The target is a DUF892 family protein from Verrucomicrobiaceae.

Target sequence: METDLKGAYFRKLRMLHCSELQLISFYSEAAARSGDHGVEALTDHSRDRRNLLENLAETHGISISGDDCQSMRRLIAASRSKMTQNCDSCSDLAEDICESVHRLQILNYSVARSLAAKLGAKDDLVHLDQALNGLLECFPMATESVIPSGMTGELVLARPH

Starting minibinder: MSEKIEAIIEEFDRGLSLKDEDALDLAFLALFILAQAIVDEGDEDDDEFEEFKEALEERRNEFVDKAVELILEEEEEEEEEEEEE

Folding the sequences together gives this model.
Amino acid sequence: METDLKGAYFRKLRMLHCSELQLISFYSEAAARSGDHGVEALTDHSRDRRNLLENLAETHGISISGDDCQSMRRLIAASRSKMTQNCDSCSDLAEDICESVHRLQILNYSVARSLAAKLGAKDDLVHLDQALNGLLECFPMATESVIPSGMTGELVLARPH
Amino acid sequence: MSEKIEAIIEEFDRGLSLKDEDALDLAFLALFILAQAIVDEGDEDDDEFEEFKEALEERRNEFVDKAVELILEEEEEEEEEEEEE
């Protein structure tokens, strides 16, 4: 029981780290296209979360690499394709896409938090809660929290087979 | 409006039967995309939309719990295979 739970948690931490590396690359590209300082701040926040995950791995004596986050990879690939095809200078589209990947991270950290809670990792919970609250403050769940409609059909219909 | 809301909530509940974590993540995003379209058409001060937002948060938590269950099931199976070797 404890071994299975701890292994699942460490796997999730490694998946999260992979997703943050992907997101840093993606936010950096989006910031270059839009020139939006808000997107640059999202990149910095993603780097902070990456560093947090590396510190957690060091504390537990585990490697942070080795597990892929395919859902983030697929979302980013679809988002990059849409940005290339549809928006040469449109910062609104870049912001909509950033909100979508940000929401996936809210789900990812919620899962990691739940695993840490089940494991009784109280110090990890403090750090994961800080990361999750930071994500929620940037993109609140209320009226602006659902993925913008400008992306809905293509992301859903473009699911890989 | 409430018929669309009920349909979306029913699709969230159906998504909880998915067996793959990556599929669950993408289904969650797709359903929230559809939910946003309903919110965009509605009046933000409407009590029905406030109830819908609360139901969406509840469904997000249920999706998190399901994802945890799938991860634990996958990790338990991997450890049993390693022990048999």
């Amino acid at each position: 029981m404890e071994t299975d739970l701890k292994g699942a948690y460490f796997r999730k931490l490694r998946m999260l780290h992979c997703s943050e590396l992907q997101l840093i690359s993606f936010y950096s590209e989006a910031a270059a296209r839009s020139g939006d300082h808000g997107v640059e701040a999202l990149t910095d926040h993603s780097r902070d979360r990456r560093n947090l995950l590396e510190n957690l791995a060091e504390t537990h004596g585990i490697s942070i690499s080795g597990d892929d986050c395919q859902s983030m990879r697929r979302l980013i690939a679809a988002s990059r394709s849409k940005m290339t095809q549809n928006c040469d200078s449109c910062s609104d589209l870049a912001e909509d896409i950033c909100e979508s990947v940000h929401r996936l991270q809210i789900l990812n950290y919620s899962v990691a938090r739940s695993l840490a809670a089940k494991l009784g990792a109280k110090d990890d919970l403090v750090h994961l809660d800080q990361a999750l609250n930071g994500l929620l403050e940037c993109f609140p769940m209320a009226t602006e929290s659902v993925i913008p409609s400008g992306m809905t059909g293509e992301l859903v219909l473009a699911r890989p087979h | 409006m409430s018929e669309k809301i009920e349909a979306i909530i029913e699709e969230f509940d159906r998504g909880l039967s998915l067996k793959d974590e990556d599929a669950l993540d993408l289904a969650f995003l797709a359903l929230f995309i559809l939910a946003q379209a309903i919110v965009d058409e509605g009046d933000e001060d409407d009590d029905e939309f406030e109830e819908f937002k609360e139901a969406l948060e509840e469904r997000r938590n249920e999706f998190v719990d399901k994802a945890v269950e799938l991860i634990l099931e996958e990790e338990e199976e991997e450890e049993e295979e390693e022990e048999e070797e």

Every structure and effect on binding described here comes from computation, not experiment.

## Variant 1: Val64Met

Is Val64Met, in the binder's third helix, predicted to reduce affinity for the target?

Result: Yes, predicted affinity falls. Neither the starting design nor this variant has a reliable placement on the target, so contacts cannot explain the loss. Val64 stays.

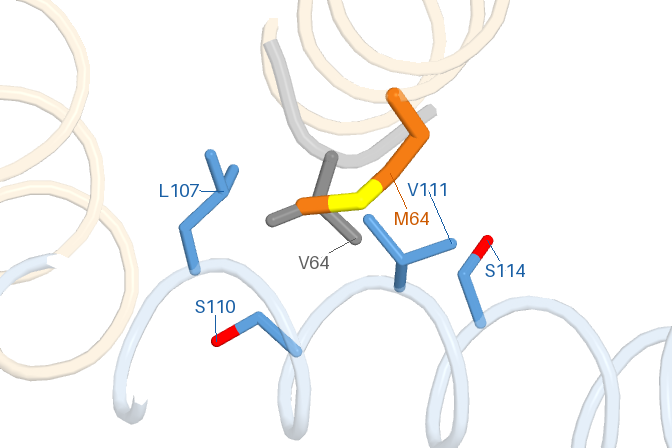
Val64Met near target Leu107, Ser110 and Val111, with the old side chain gray, the new one orange and target residues blue. Each close-up shows one of several predicted models, with close polar atoms joined by dashes; the text goes by what most predictions agree on, which may be fewer bonds.

## Variant 2: Leu29Phe

True or false: Leu29Phe, in the binder's second helix, weakens predicted binding.

Result: True, it is predicted to be weaker. An aromatic ring replaces the branched side chain, and the binding position remains uncertain. Leu29 stays.

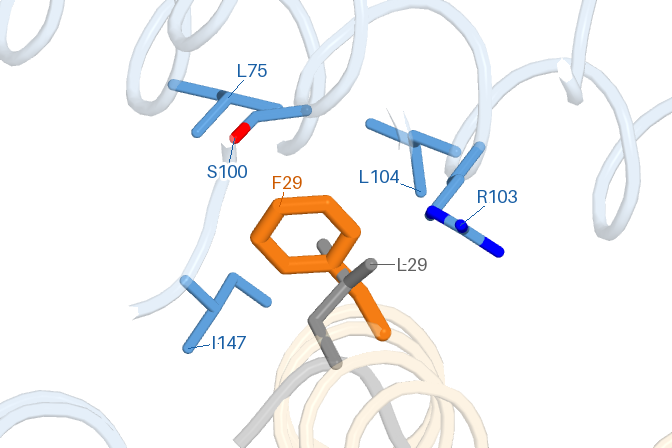
Leu29Phe near target Leu75, Ser100, Arg103 and Leu104.

## Variant 3: Phe32Leu

Is the Phe32Leu variant expected to bind more tightly than the best design so far?

Result: No, modelled binding is weaker. This second-helix side chain becomes smaller while staying hydrophobic, but no trustworthy contacts emerge. Phe32 stays.

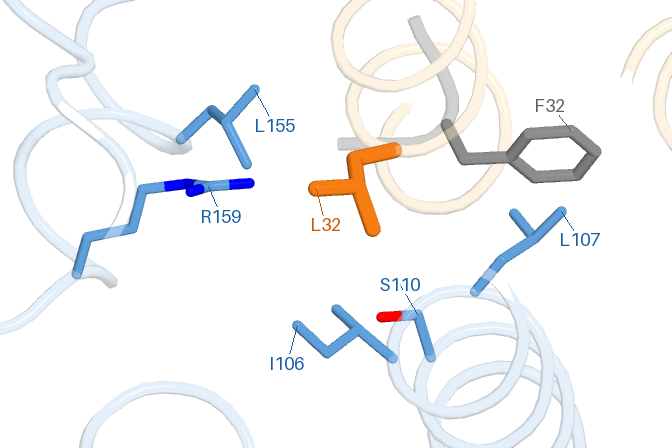
Phe32Leu near target Ile106, Leu107 and Ser110, with the old binder overlaid on the new pose.

## Variant 4: Val64Trp

How does Val64Trp affect the modelled bound state?

Result: It is predicted to be destabilised. Like methionine, tryptophan is larger than valine, so extra bulk may be unwelcome, though the placement is too uncertain to show why. Val64 stays.

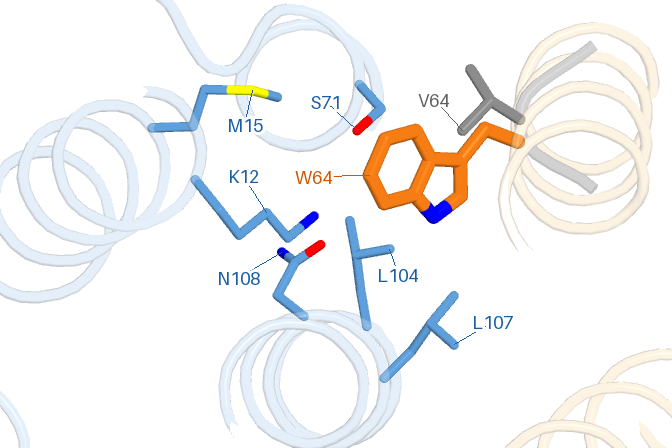
Val64Trp near target Lys12, Met15 and Leu104, with the old binder overlaid on the new pose.

## Variant 5: Phe32Val

With Phe32Val, is the binder predicted to become less sticky toward the target?

Result: Yes, less sticky in the model. Short, branched valine leaves the binder without a settled position, as leucine does. Phe32 stays.

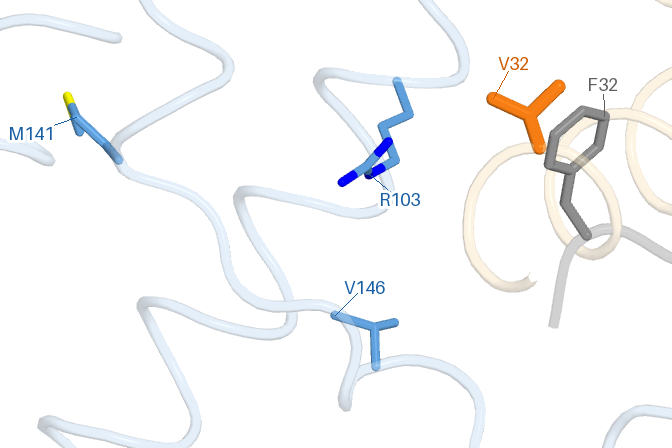
Phe32Val near target Arg103, Met141 and Val146.

## Variant 6: Leu29Trp

Does Leu29Trp reduce the binder's computed affinity?

Result: Yes, computed affinity drops. Both aromatic replacements fare worse than leucine, hinting at a size limit, but there are no dependable contacts to confirm it. Leu29 stays.

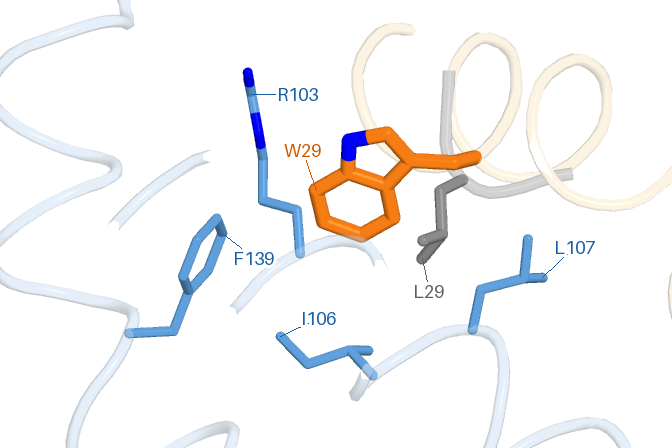
Leu29Trp near target Arg103, Ile106 and Phe139, with the old binder overlaid on the new pose.

## Variant 7: Asp22Asn

True or false: Asp22Asn makes this a weaker binder in the model.

Result: True, predicted binding weakens. The substitution removes a negative charge from the second helix while keeping a similar shape. With the docking still unresolved, the cause is unclear. Asp22 stays.

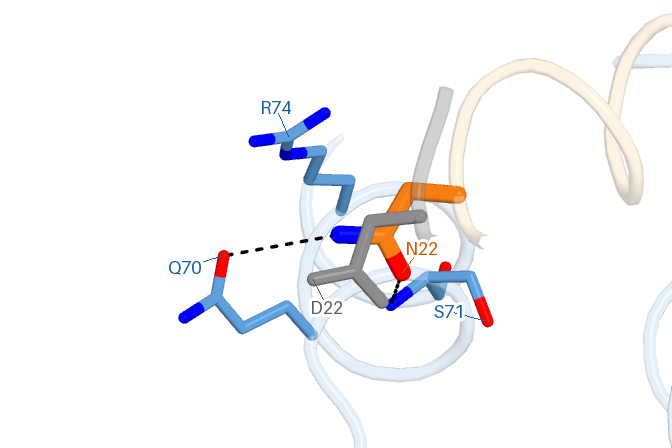
Asp22Asn near target Gln70, Ser71 and Arg74.

## Variant 8: Ala30Leu

Is the Ala30Leu variant predicted to bind more tightly than the best design so far?

Result: No, it is expected to bind more weakly. Added hydrophobic bulk in the second helix yields no reliable interface to interpret. Ala30 stays.

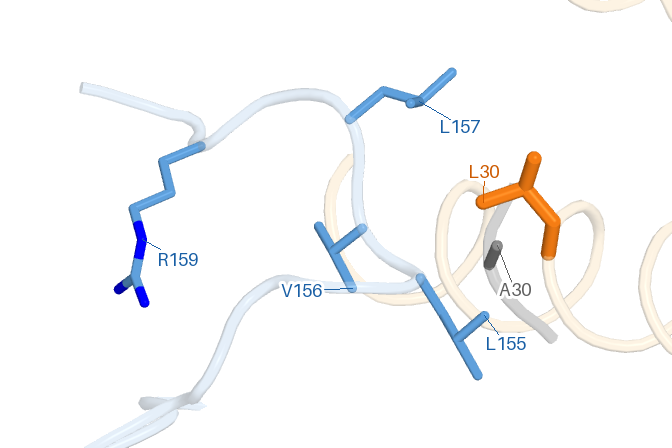
Ala30Leu near target Leu155, Val156 and Arg159.

## Variant 9: Phe32Met

What is the impact of Phe32Met on the computed bound state?

Result: It is predicted to be stabilised. The binder now takes a credible position, with its Met32 resting against target Arg103. Unbranched, flexible methionine may follow arginine's long side chain better than phenylalanine, leucine or valine can. This becomes the best design so far.

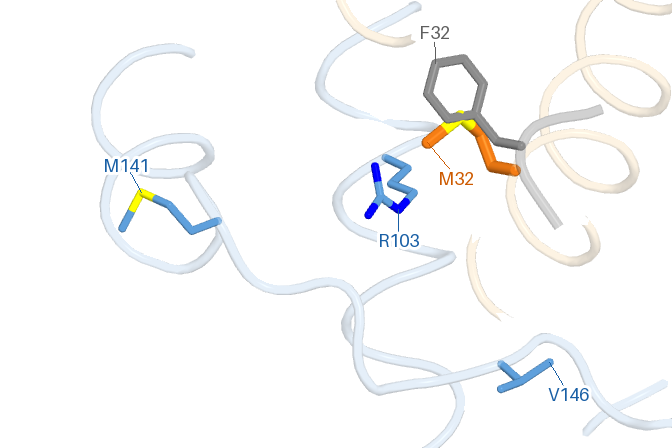
Phe32Met near target Arg103, Met141 and Val146.

## Variant 10: Ala23Glu

Does Ala23Glu make the binder less sticky in the model?

Result: Yes, it is predicted to be less sticky. In the second helix, Ala23 has no consistent partner, whereas Glu23 forms a salt bridge with target Arg74. However, the binder shifts, losing its Glu21 salt bridge to target Lys12, its Asp25 hydrogen bond to target Asn108 and its Ile71 contact with target Arg11. These losses apparently outweigh the gain, and Ala23 stays.

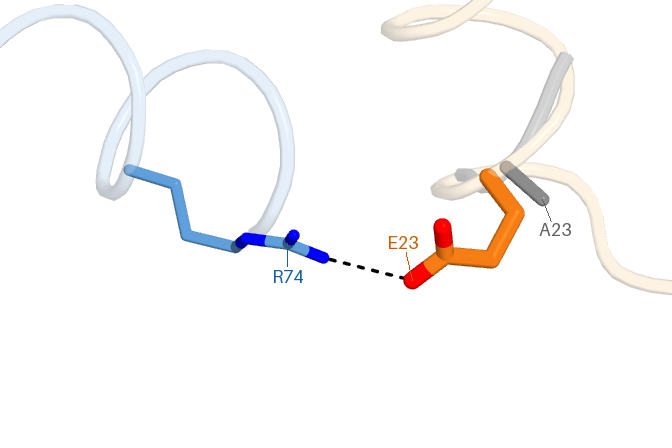
Ala23Glu beside target Arg74.

## Variant 11: Asp25Asn, Ala67Leu and Glu76Gly

Together, do Asp25Asn, Ala67Leu and Glu76Gly reduce predicted affinity?

Result: Yes, predicted affinity falls sharply. Beforehand, binder Asp25 hydrogen-bonds to target Ser71 and Asn108. In the binder's third helix, Ala67 sits against target Val111, and Glu76 against the like-charged target Asp4. Afterward, the binder has no reliable placement. Leucine might crowd Val111 and glycine might loosen the helix, but no single substitution can be blamed. None is kept.

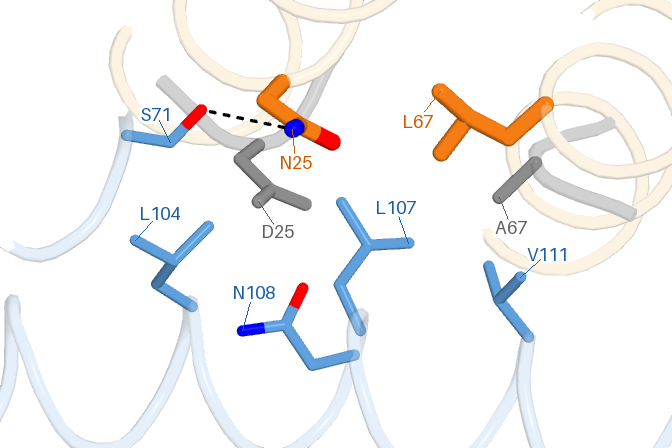
Asp25Asn and Ala67Leu near target Ser71, Leu104, Asn108 and Val111.

## Variant 12: Ala30Ser

True or false: Ala30Ser weakens modelled binding.

Result: True, modelled binding is far weaker. Ala30 has no steady target partner, yet serine leaves the whole docking uncertain, so direct contacts do not explain this. Serine and leucine both fare worse here, perhaps because small, helix-favoring alanine supports the binder's own fold. Ala30 stays.

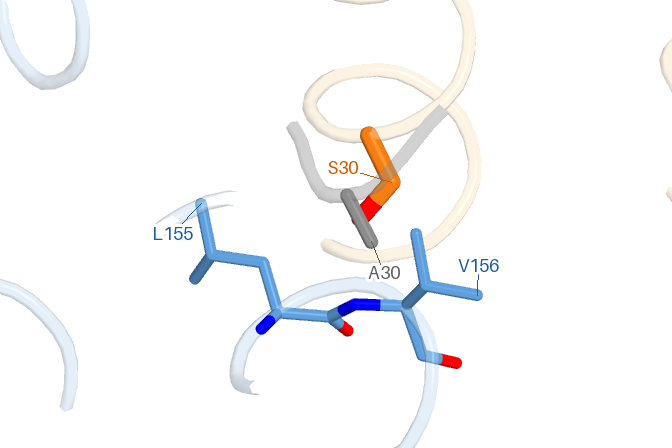
Ala30Ser near target Leu155 and Val156.

## Variant 13: Glu75Lys

Is the Glu75Lys variant expected to bind more tightly than the best design so far?

Result: No, predicted binding is much weaker. Glu75, in the binder's third helix, lies against target Asp4, Gly7 and Ala8. With lysine, no dependable complex emerges. A positive charge might seem suited to Asp4, but it could be repelled by nearby target Arg11. Glu75 stays.

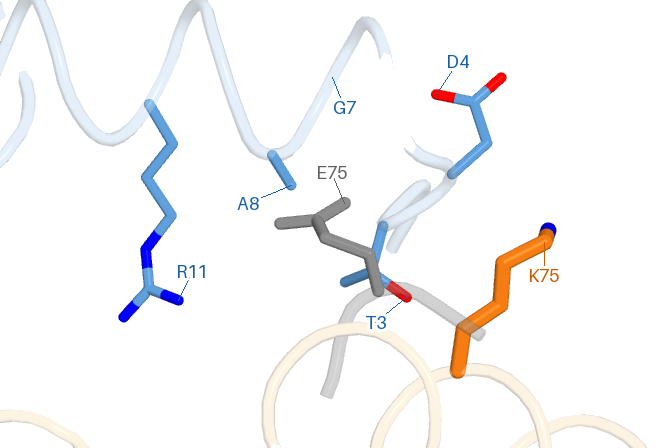
Glu75Lys near target Asp4, Gly7, Ala8 and Arg11.

## Variant 14: Ile71Leu

How does Ile71Leu affect the predicted bound state?

Result: It is strongly stabilised in the model. In the binder's third helix, Ile71 touches target Ala8, Arg11, Lys12 and Leu115, while Leu71 retains only Arg11 and Lys12. The binder shifts, bringing its Leu29 against target Arg103 and its Leu72 against target Asp4. Leucine branches farther from the backbone and suits helices better, which may let both helices seat more comfortably. This becomes the best design so far.

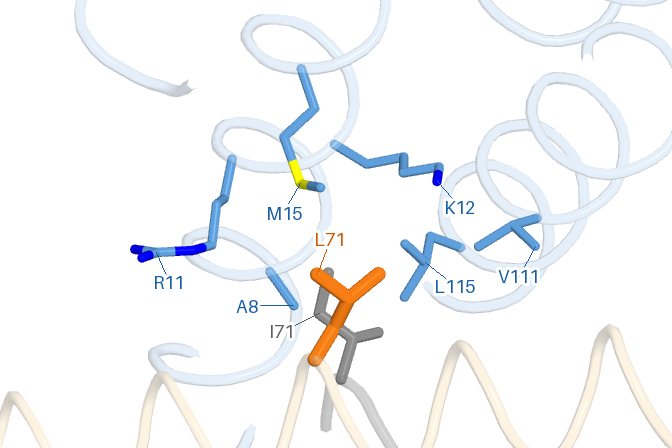
Ile71Leu near target Ala8, Arg11, Lys12 and Leu115.

## Variant 15: Leu29Val, Glu57Lys and Glu76Arg

With Leu29Val, Glu57Lys and Glu76Arg, is the binder predicted to become less sticky?

Result: No, it is predicted to be stickier. Binder Val29 keeps leucine's contacts with target Leu75, Ser100 and Arg103 and adds Leu104. In the third helix, Glu57 only grazes target Ser149 and Gly150, whereas Lys57 rests against target Glu144. Arg76 replaces a like-charge encounter with target Asp4 by a salt bridge.

The binder shifts again. Its Leu26 meets target Leu75, its Ile33 meets Arg103, and its Arg60 forms a salt bridge with Glu144. Meanwhile, binder Asp22 loses its hold on target Gln70 and Ser71, and Asp25 its bond to Asn108. Better charge matching plausibly helps, but the individual contributions cannot be separated. All three substitutions enter the best design so far.

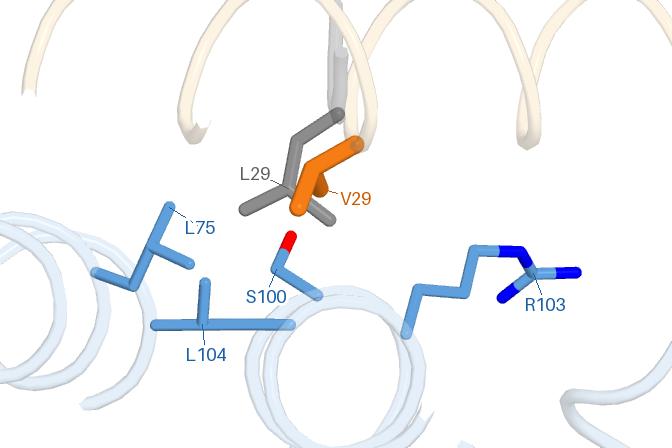
Leu29Val near target Leu75, Ser100, Arg103 and Leu104.

## Variant 16: Asp25Ala

Does Asp25Ala reduce predicted affinity?

Result: No, predicted affinity is essentially unchanged. Binder Asp25 hydrogen-bonds to target Ser71 and lies against Leu104, while alanine only brushes these and Leu107. Binder Asp22 regains contact with target Gln70 and a hydrogen bond to the Ser71 backbone, which may compensate. Asp25 stays.

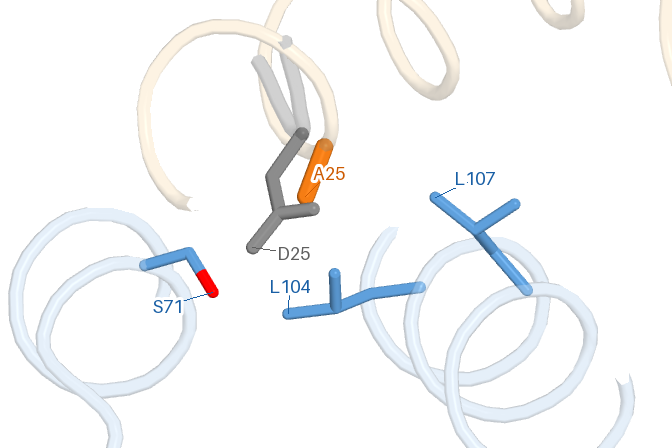
Asp25Ala near target Ser71, Leu104 and Leu107.

## What this target wants

The best design overall is variant 15, carrying Leu29Val, Phe32Met, Glu57Lys, Ile71Leu and Glu76Arg. It has a confidently modelled interface and is predicted to bind far better than the start.

Final sequence: MSEKIEAIIEEFDRGLSLKDEDALDLAFVALMILAQAIVDEGDEDDDEFEEFKEALKERRNEFVDKAVELLLEEEREEEEEEEEE

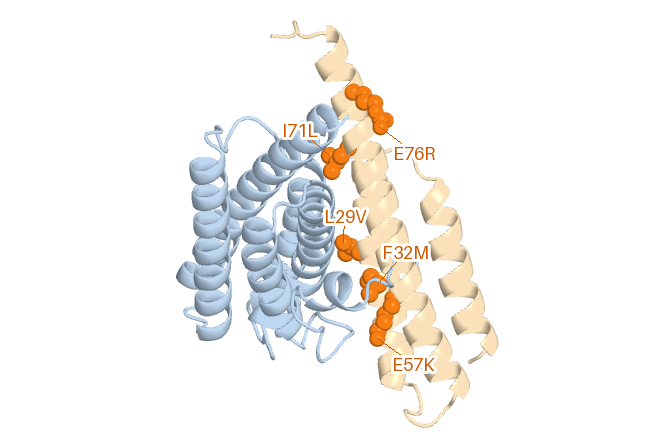
The final complex, with the target pale blue, the binder pale orange and side chains that differ from the start as orange spheres.

The predictions favor hydrophobic side chains along the binder's second helix: Leu26, Phe28, Val29 and Ile33 cover target Leu75, Glu99, Ser100, Arg103, Leu104 and Leu107. Position 32 favors flexible methionine, which ends up against target Thr143. The hydrogen bond from binder Asp25 appears dispensable.

On the third helix, they favor compact Val64, Ala67 and Val68 against target Ser110, Val111 and Leu115, and leucine over isoleucine at 71, against target Lys12. The favored design also matches charges, with binder Lys57 and Arg60 at target Glu144, Glu74 at target Arg11, and Arg76 at target Asp4, although these pairings are not tested singly.

The predictions disfavor serine at binder position 30, lysine at 75, and a salt bridge from 23 that costs contacts elsewhere. More tentatively, since those placements are uncertain, they also disfavor aromatics at 29, larger residues at 30 and 64, leucine or valine at 32, and asparagine at 22.